Engineer: A tyrosine on one of the target's helices lies against both the first and third heavy-chain loops of our antibody Fv. The target is a lysozyme inhibitor LprI-like N-terminal domain-containing protein from Geminocystis.

Its sequence is: MKMKESEAIEILNNRLKEVINKINLSLDLEGQNLLKKSQLTWIDYAQAKCELMADKFRGGTHQGLAYGYCFIEEQVNRIKELIAIENDHNNL

The starting Fv, numbered sequentially along each chain, is: VH: QVQLVQSGAEVKKPGSSVKVSCKASGGTFSNRYLGWVRQAPGQGLEWMGVILPVVGLADYPQRFQGRVTITADESTATAYMELRSLRSDDTAVYYCARIEFSTSSGFFLPYWGQGTLVTVSS VL: DIQMTQSPSSLSASVGDRVTITCRASDMVDNYLNWYQHKPGEAPKLLIYSASKLHTGVPSRFSGSGSGTDFTLTINNLQPEDFATYYCQQIYDLPFSFGGGTKVEIK

This is the structural model for those sequences.
Amino acid sequence: MKMKESEAIEILNNRLKEVINKINLSLDLEGQNLLKKSQLTWIDYAQAKCELMADKFRGGTHQGLAYGYCFIEEQVNRIKELIAIENDHNNL
Amino acid sequence: QVQLVQSGAEVKKPGSSVKVSCKASGGTFSNRYLGWVRQAPGQGLEWMGVILPVVGLADYPQRFQGRVTITADESTATAYMELRSLRSDDTAVYYCARIEFSTSSGFFLPYWGQGTLVTVSS
Amino acid sequence: DIQMTQSPSSLSASVGDRVTITCRASDMVDNYLNWYQHKPGEAPKLLIYSASKLHTGVPSRFSGSGSGTDFTLTINNLQPEDFATYYCQQIYDLPFSFGGGTKVEIK
Repeated sequence: MKMKESEAIEILNNRLKEVINKINLSLDLEGQNLLKKSQLTWIDYAQAKCELMADKFRGGTHQGLAYGYCFIEEQVNRIKELIAIENDHNNL
Repeated sequence: QVQLVQSGAEVKKPGSSVKVSCKASGGTFSNRYLGWVRQAPGQGLEWMGVILPVVGLADYPQRFQGRVTITADESTATAYMELRSLRSDDTAVYYCARIEFSTSSGFFLPYWGQGTLVTVSS
Repeated sequence: DIQMTQSPSSLSASVGDRVTITCRASDMVDNYLNWYQHKPGEAPKLLIYSASKLHTGVPSRFSGSGSGTDFTLTINNLQPEDFATYYCQQIYDLPFSFGGGTKVEIK
């Protein structure tokens, strides 16, 4: 179970990087700085949220699994948000 | 409400393959593990493997190595289990099941498909 | 792989009896242990998860105990609908193996 979560998170990180790179191609410097700030803030929020959600299982094997389930969901949702941003910029 | 609906019963000859589908509704599909379990007549429940659909990662027990493939299609919320090189002792009811997690309850499998009978006979 | 040994393989009991089923893991599984009820023609039904937590809608006459490697399912005041086969399953490490099952039959 834990091994599959780490692999999934890594794959989704790479997908996030790919979408961010595509959006950056359509943005000026100011827009790129706003996207960077948005992504840094999102990472901090997602990590803190998932640490909180997993804290109920502090010190146990459930803690890692709970964190992983939470973070994968946050990554999937974020990818959807970023794709929506990309689509809006490309249709302008 | 999560529901898992499986494809219908099949009759197969030894040496052929079968592909059982499991369509999910009433919840998220992509970021939840979906497992496969079978029961041969007069036998117990047997774990066949699991997939995480969003990334296509699957895991199989050693005894099914090379014979089973579990896949998922996110666009249709459907998982598939293909078993190849069928033998008579592969006659069984095949179930899909979903792993749920709750911060209060831990990990559990409350949602099962209705089962798919696969009969392998010459 | 973690192997689950369930005992007894079958038992006979009367309505109203108390029955006890045990499950032993070949390696530590903490409390990642589920119990299922299975009747012919139906999908397995989750009874107990995390070794001792009762799933929603399951009668309180069912209880689970144990941690680590040794686990017990207890059915108090056995009812006609409880005649079934019971399975433990570890969900600690892949593959998520089941015990061999315990068939509870009417005496």

How does it sit?

Analyst: Every structure and outcome here is a model's prediction, with no experimental test behind it. That tyrosine, target Tyr69, meets heavy-chain Arg32, Tyr33, Phe101 and Phe107. Heavy-chain CDR-H2 covers the target's first helix, while the light chain reaches target Met1, Thr61 and His62.

Engineer: What does heavy-chain N31T, in CDR-H1, do?

Analyst: It is predicted to improve binding. Asn31 only grazes target Ile72 and Glu73, whereas Thr31 hydrogen-bonds to Glu73 and packs against it and Val76. A hydroxyl paired with a methyl plausibly suits this partly charged, partly greasy helix face. This design becomes the parent, the base for further swaps.

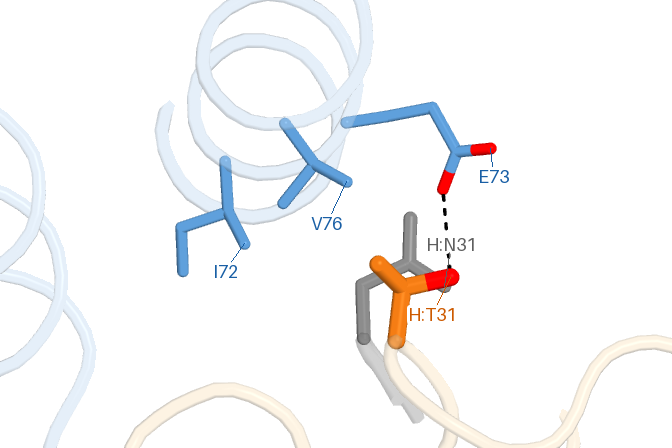
Heavy-chain N31T beside target Ile72, Glu73 and Val76, with the old side chain gray, the new one orange and target residues blue. Here and below, any dashes link polar atoms that lie close in one sampled model; the text follows the consensus of the predictions, so the two can differ.

Engineer: And light-chain Y92N, in CDR-L3?

Analyst: The predicted effect is about neutral, so the parent stays. Tyr92 only brushes target Met1 and Lys2, and Asn92 is just as loosely placed by Thr61 and His62. In this pose the ring seems to have little to lose.

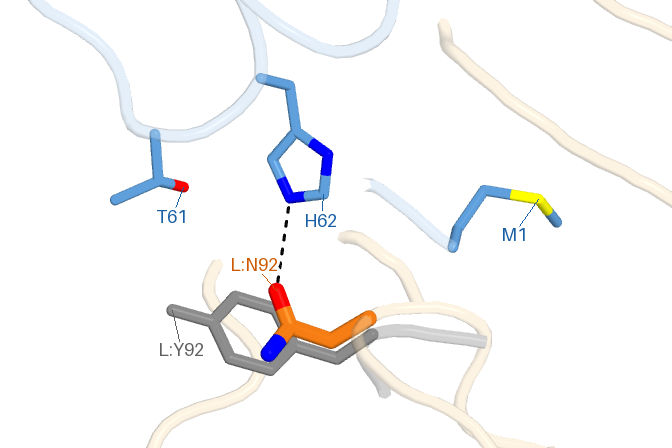
Light-chain Y92N with target Met1, Thr61 and His62.

Engineer: How does heavy-chain A58I fare in CDR-H2?

Analyst: It is disfavored by the calculation, and Ala58 stays. Alanine lies at the fringe of target Lys4, and Ile58 hydrogen-bonds to that lysine through its backbone, which needs no larger side chain. Heavy-chain Val54 loses its packing on target Val76, but the contacts offer no clear explanation.

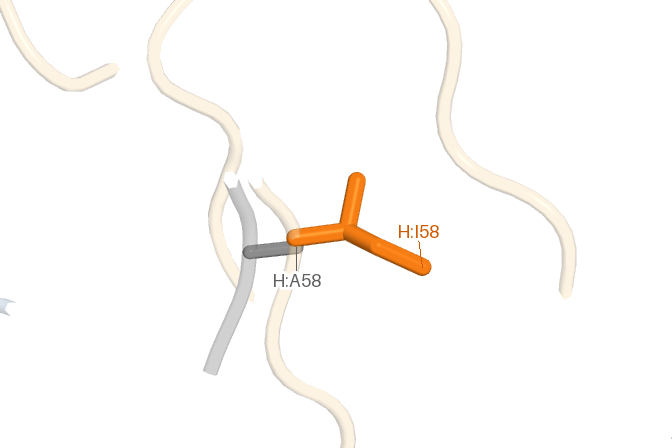
Heavy-chain A58I, with no target residue near enough to draw.

Engineer: What about heavy-chain S102L, in CDR-H3?

Analyst: Predicted binding is essentially unchanged. Neither serine nor leucine makes lasting contact with the target, so the added hydrophobic surface apparently finds no partner. The parent keeps Ser102.

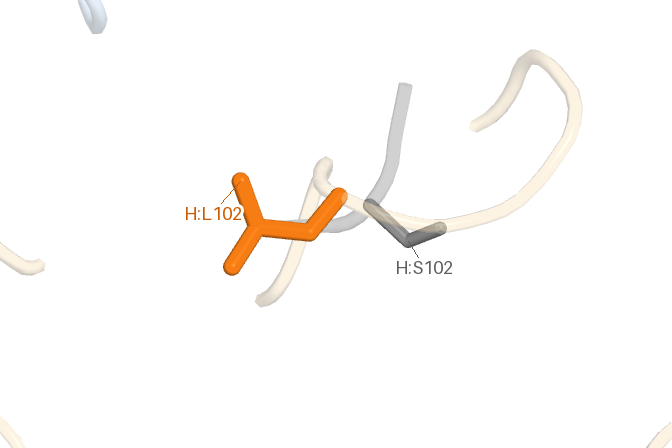
Heavy-chain S102L, with no target residue within drawing range.

Engineer: What happens with heavy-chain V54P, in CDR-H2?

Analyst: It is expected to be a much weaker binder and is dropped. Both residues pack against target Val76, but only valine has the backbone hydrogen bond to Arg15. The bond from heavy-chain Thr31 to target Glu73 also goes. Proline restricts the backbone and here follows another proline, so it may distort the loop.

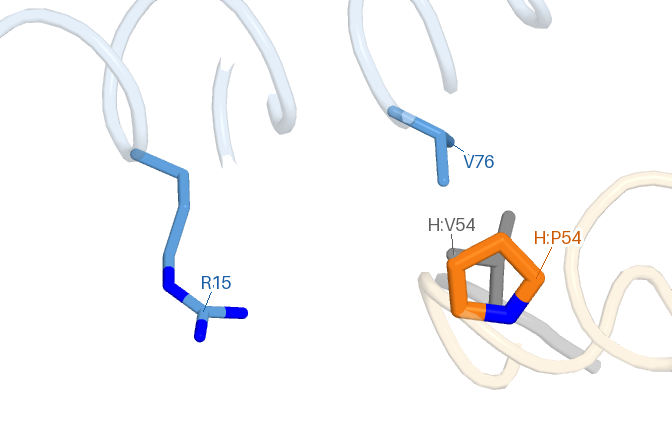
Heavy-chain V54P with target Arg15 and Val76.

Engineer: And light-chain L94F, in CDR-L3?

Analyst: The calculation favors it, making it the new parent. Leu94 packs on target Met3, while Phe94 spans Met1, Lys2 and Met3. A broad ring probably gives the flexible methionines more surface to settle on. The pose also shifts, and heavy-chain Tyr33 gains hydrogen bonds to the target's Met3 backbone and Tyr69, so the benefit may extend beyond the ring.

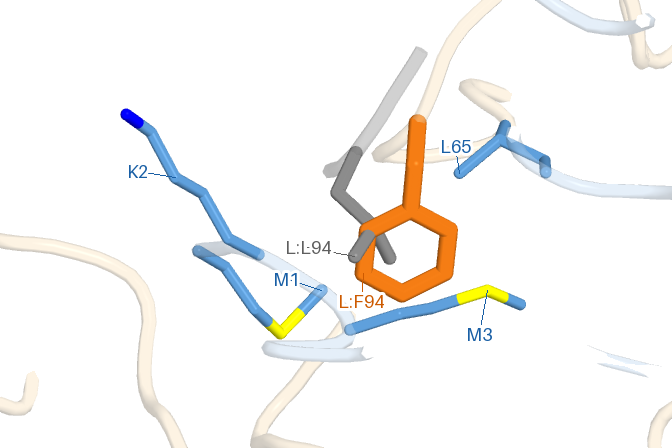
Light-chain L94F with target Met1, Lys2, Met3 and Leu65, the old binder overlaid on the new pose.

Engineer: What does light-chain Y92N do in this parent?

Analyst: Here it is predicted to impair binding, so Tyr92 stays. The tyrosine now packs on target Gly60 and His62, with backbone hydrogen bonds to Thr61 and His62. Asn92 bonds to and packs on Thr61 alone. The swap probably costs more now that the pose gives tyrosine a job.

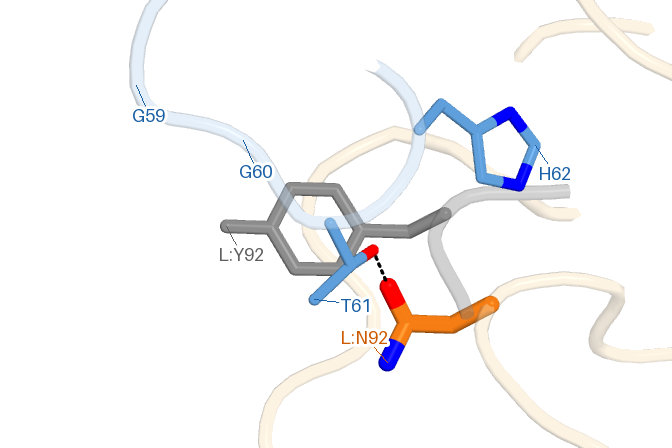
Light-chain Y92N with target Gly59, Gly60, Thr61 and His62.

Engineer: How about heavy-chain L57N, in CDR-H2?

Analyst: The predicted effect is strongly negative, and the parent stands. Leu57 lies across Glu7, Ala8 and Ile11 on the target's first helix. Asn57 gives up that packing for a hydrogen bond to Lys4. An amide that water could satisfy just as well seems a poor trade for covering a nonpolar patch.

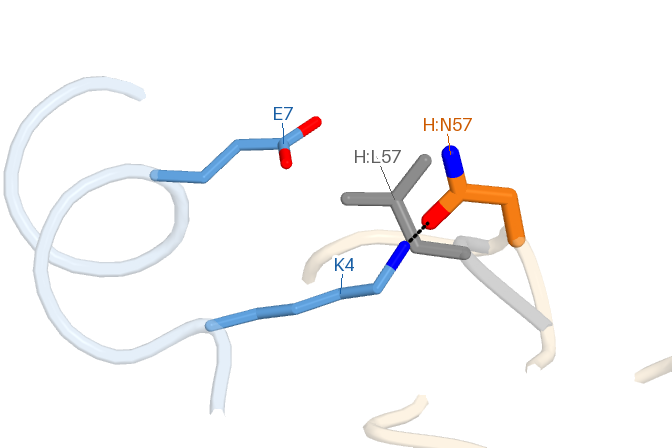
Heavy-chain L57N with target Lys4 and Glu7, the old binder overlaid on the new pose.

Engineer: What comes of light-chain F94W?

Analyst: A weaker binder is expected, so Phe94 remains. Tryptophan keeps the packing on target Met1, Lys2 and Met3 and adds a hydrogen bond to the Met1 backbone. However, light-chain Tyr32 loses its bond to target His62, and light-chain Tyr92 leaves Gly60. The larger ring may unsettle its neighbors.

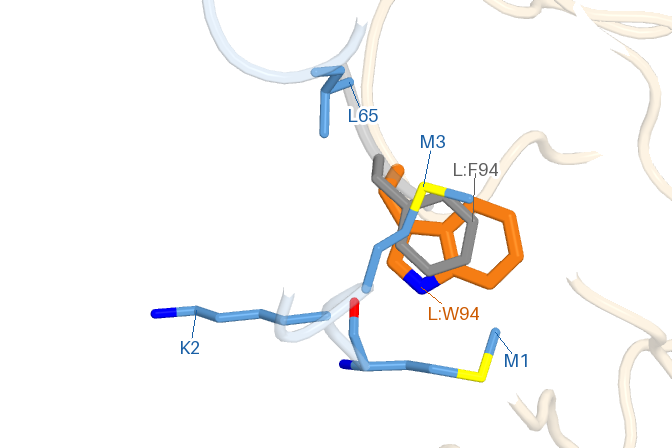
Light-chain F94W with target Met1, Lys2, Met3 and Leu65.

Engineer: And light-chain Y32F, in CDR-L1?

Analyst: The predicted effect is positive, and this becomes the parent. Both rings pack on target Phe57 and His62, but removing the hydroxyl removes a hydrogen bond to His62. The backbone of light-chain Ile91 now bonds to that histidine, and light-chain Tyr92 extends to target Gly59. The ring appears to be what matters, since the histidine can find another partner.

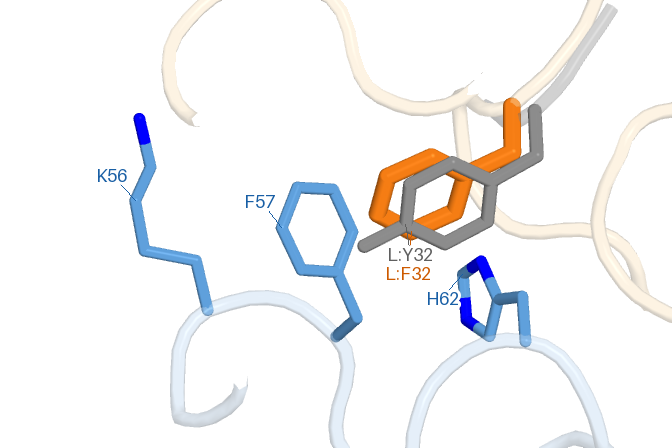
Light-chain Y32F with target Lys56, Phe57 and His62.

Engineer: What does the trial of heavy-chain I99T, in CDR-H3, show?

Analyst: It is strongly disfavored by the calculation and is not kept. Ile99 packs on target Met3 and hydrogen-bonds through its backbone to Tyr69, while Thr99 holds no stable contact. Heavy-chain Tyr33 loses its bond to Tyr69 too. Threonine is likely too short and polar to support this central cluster.

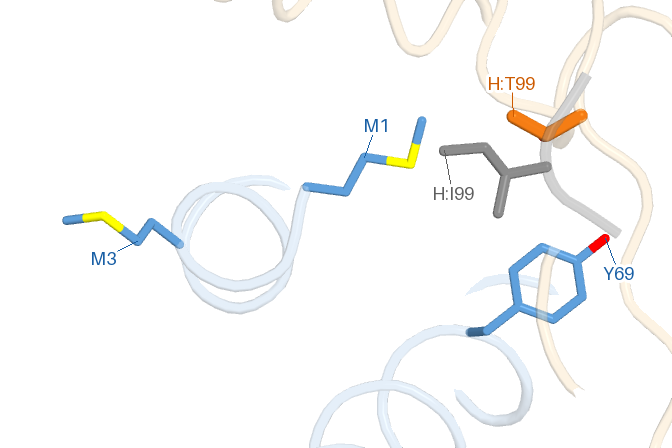
Heavy-chain I99T with target Met1, Met3 and Tyr69.

Engineer: How does light-chain Y92N fare with light-chain Phe32 in place?

Analyst: It is predicted to impair binding severely, and the parent is unchanged. Tyr92 by now covers target Gly59, Gly60 and His62 and hydrogen-bonds to the backbone from Gly60 through His62. Asn92 has only a bond to Thr61. Across these parents, the more tyrosine engages this loop, the more its replacement costs.

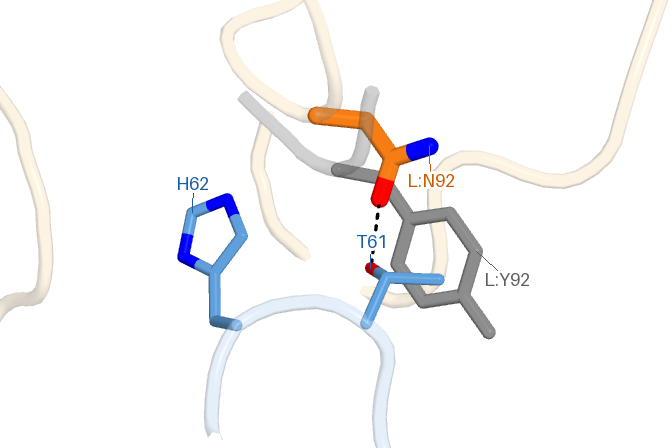
Light-chain Y92N with target Thr61 and His62, the old binder overlaid on the new pose.

Engineer: What about light-chain P95F, in CDR-L3?

Analyst: The calculation disfavors it heavily, so Pro95 stays. Proline only skims target Met1, and phenylalanine makes no steady contact, so direct contacts don't explain the result. Proline often sets the turn of this loop, and may position light-chain Phe94. Heavy-chain Val50 and Ile99 also lose their packing on target Met1 and Met3, respectively.

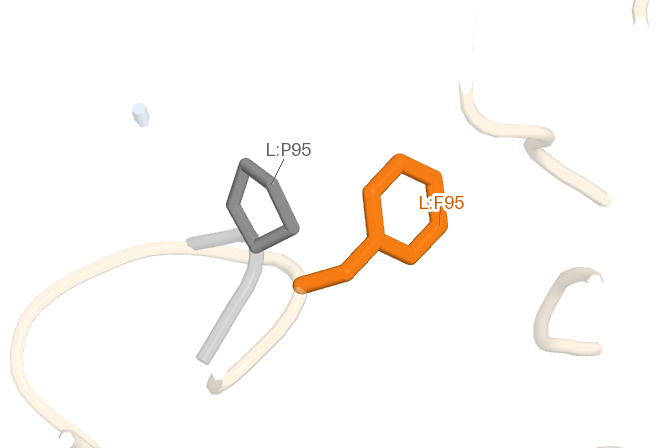
Light-chain P95F, the old binder overlaid on the new pose, with no target residue near enough to draw.

Engineer: And light-chain Y92E?

Analyst: The predicted effect is sharply negative, and it is set aside. Like asparagine, glutamate hydrogen-bonds to target Thr61, and it packs there too, but it loses the tyrosine's hold on Gly59, Gly60 and His62. Since neutral and charged replacements both suffer in this parent, the missing ring is a likelier cause than charge.

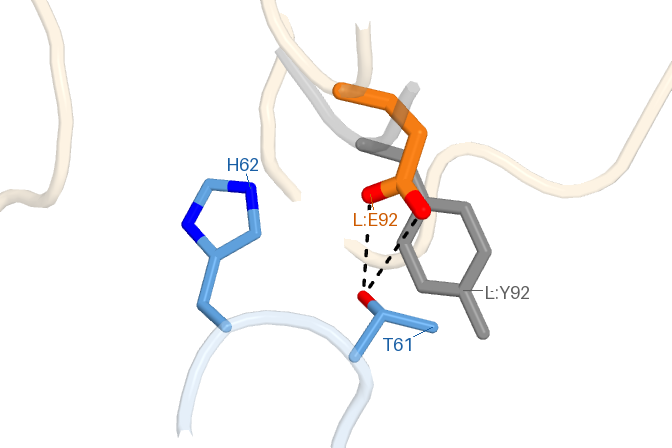
Light-chain Y92E with target Thr61 and His62, the old binder overlaid on the new pose.

Engineer: What does heavy-chain Y33V do in CDR-H1?

Analyst: It is expected to be a far weaker binder, so Tyr33 is retained. Valine still packs on target Met3 and Tyr69, but the hydrogen bonds to the Met3 backbone and to Tyr69 disappear. Packing alone seems insufficient where tyrosine's reach and hydroxyl help tie the target's N-terminus to its helix.

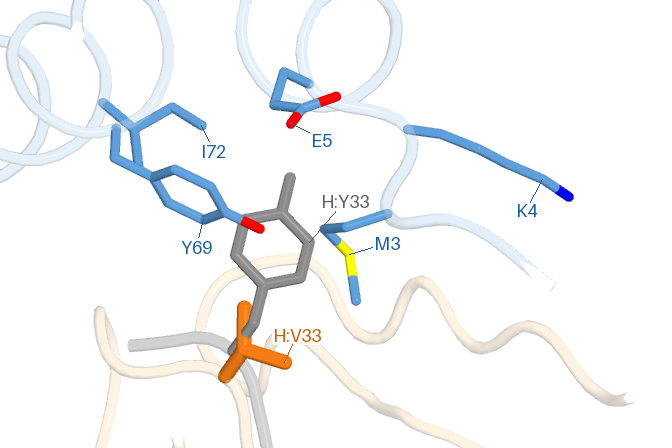
Heavy-chain Y33V with target Met3, Lys4, Glu5, Tyr69 and Ile72.

Engineer: How does light-chain F96Y, in CDR-L3, turn out?

Analyst: It is predicted to impair binding greatly, and Phe96 stays. Phenylalanine packs on target Leu65, whereas tyrosine meets Met3 instead, and heavy-chain Trp47 and Val50 lose contact with target Met1. The added hydroxyl gains no hydrogen bond to the target and may crowd the nonpolar pocket between the antibody chains.

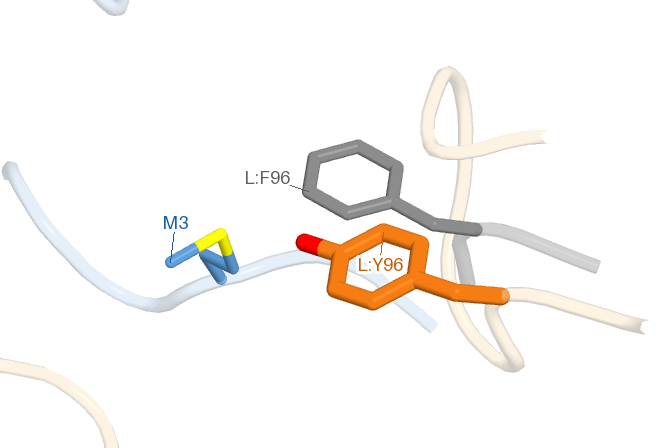
Light-chain F96Y with target Met3.

Engineer: Which design comes out best overall?

Analyst: The one combining heavy-chain N31T with light-chain Y32F+L94F. It is expected to be a much stronger binder than the start, and its interface is modelled with confidence.

Its sequence is: VH: QVQLVQSGAEVKKPGSSVKVSCKASGGTFSTRYLGWVRQAPGQGLEWMGVILPVVGLADYPQRFQGRVTITADESTATAYMELRSLRSDDTAVYYCARIEFSTSSGFFLPYWGQGTLVTVSS VL: DIQMTQSPSSLSASVGDRVTITCRASDMVDNFLNWYQHKPGEAPKLLIYSASKLHTGVPSRFSGSGSGTDFTLTINNLQPEDFATYYCQQIYDFPFSFGGGTKVEIK

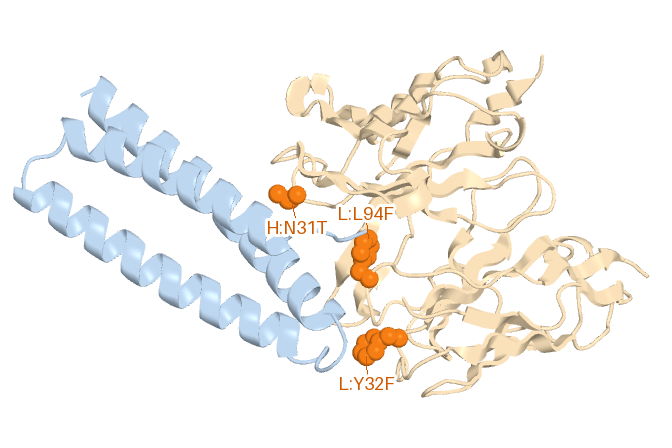
The whole final complex, with the target pale blue, the binder pale orange and side chains that differ from the start as orange spheres.

Engineer: So what does this target want from a binder?

Analyst: The predictions favor a hydrophobic enclosure around target Met1, Met3, Leu65 and Tyr69. That means phenylalanine at light-chain 94 and 96, isoleucine at heavy-chain 99, and tyrosine at heavy-chain 33 to add hydrogen bonding. Heavy-chain Phe101 and Phe107 also line Tyr69, and Arg32 forms a salt bridge with target Glu73, though no trial probes these.

The target's loop from Phe57 to His62 suits aromatic rings: phenylalanine at light-chain 32 and tyrosine at light-chain 92. Its helices suit nonpolar heavy-chain Leu57 over Ile11, and compact heavy-chain Thr31 against Ile72 and Val76.

The calculations argue against small polar residues in place of engaged hydrophobic ones, a larger ring at light-chain 94, a hydroxyl at light-chain 96, and bulk at heavy-chain 58. They also favor leaving loop shape alone, keeping proline at light-chain 95 and avoiding it at heavy-chain 54.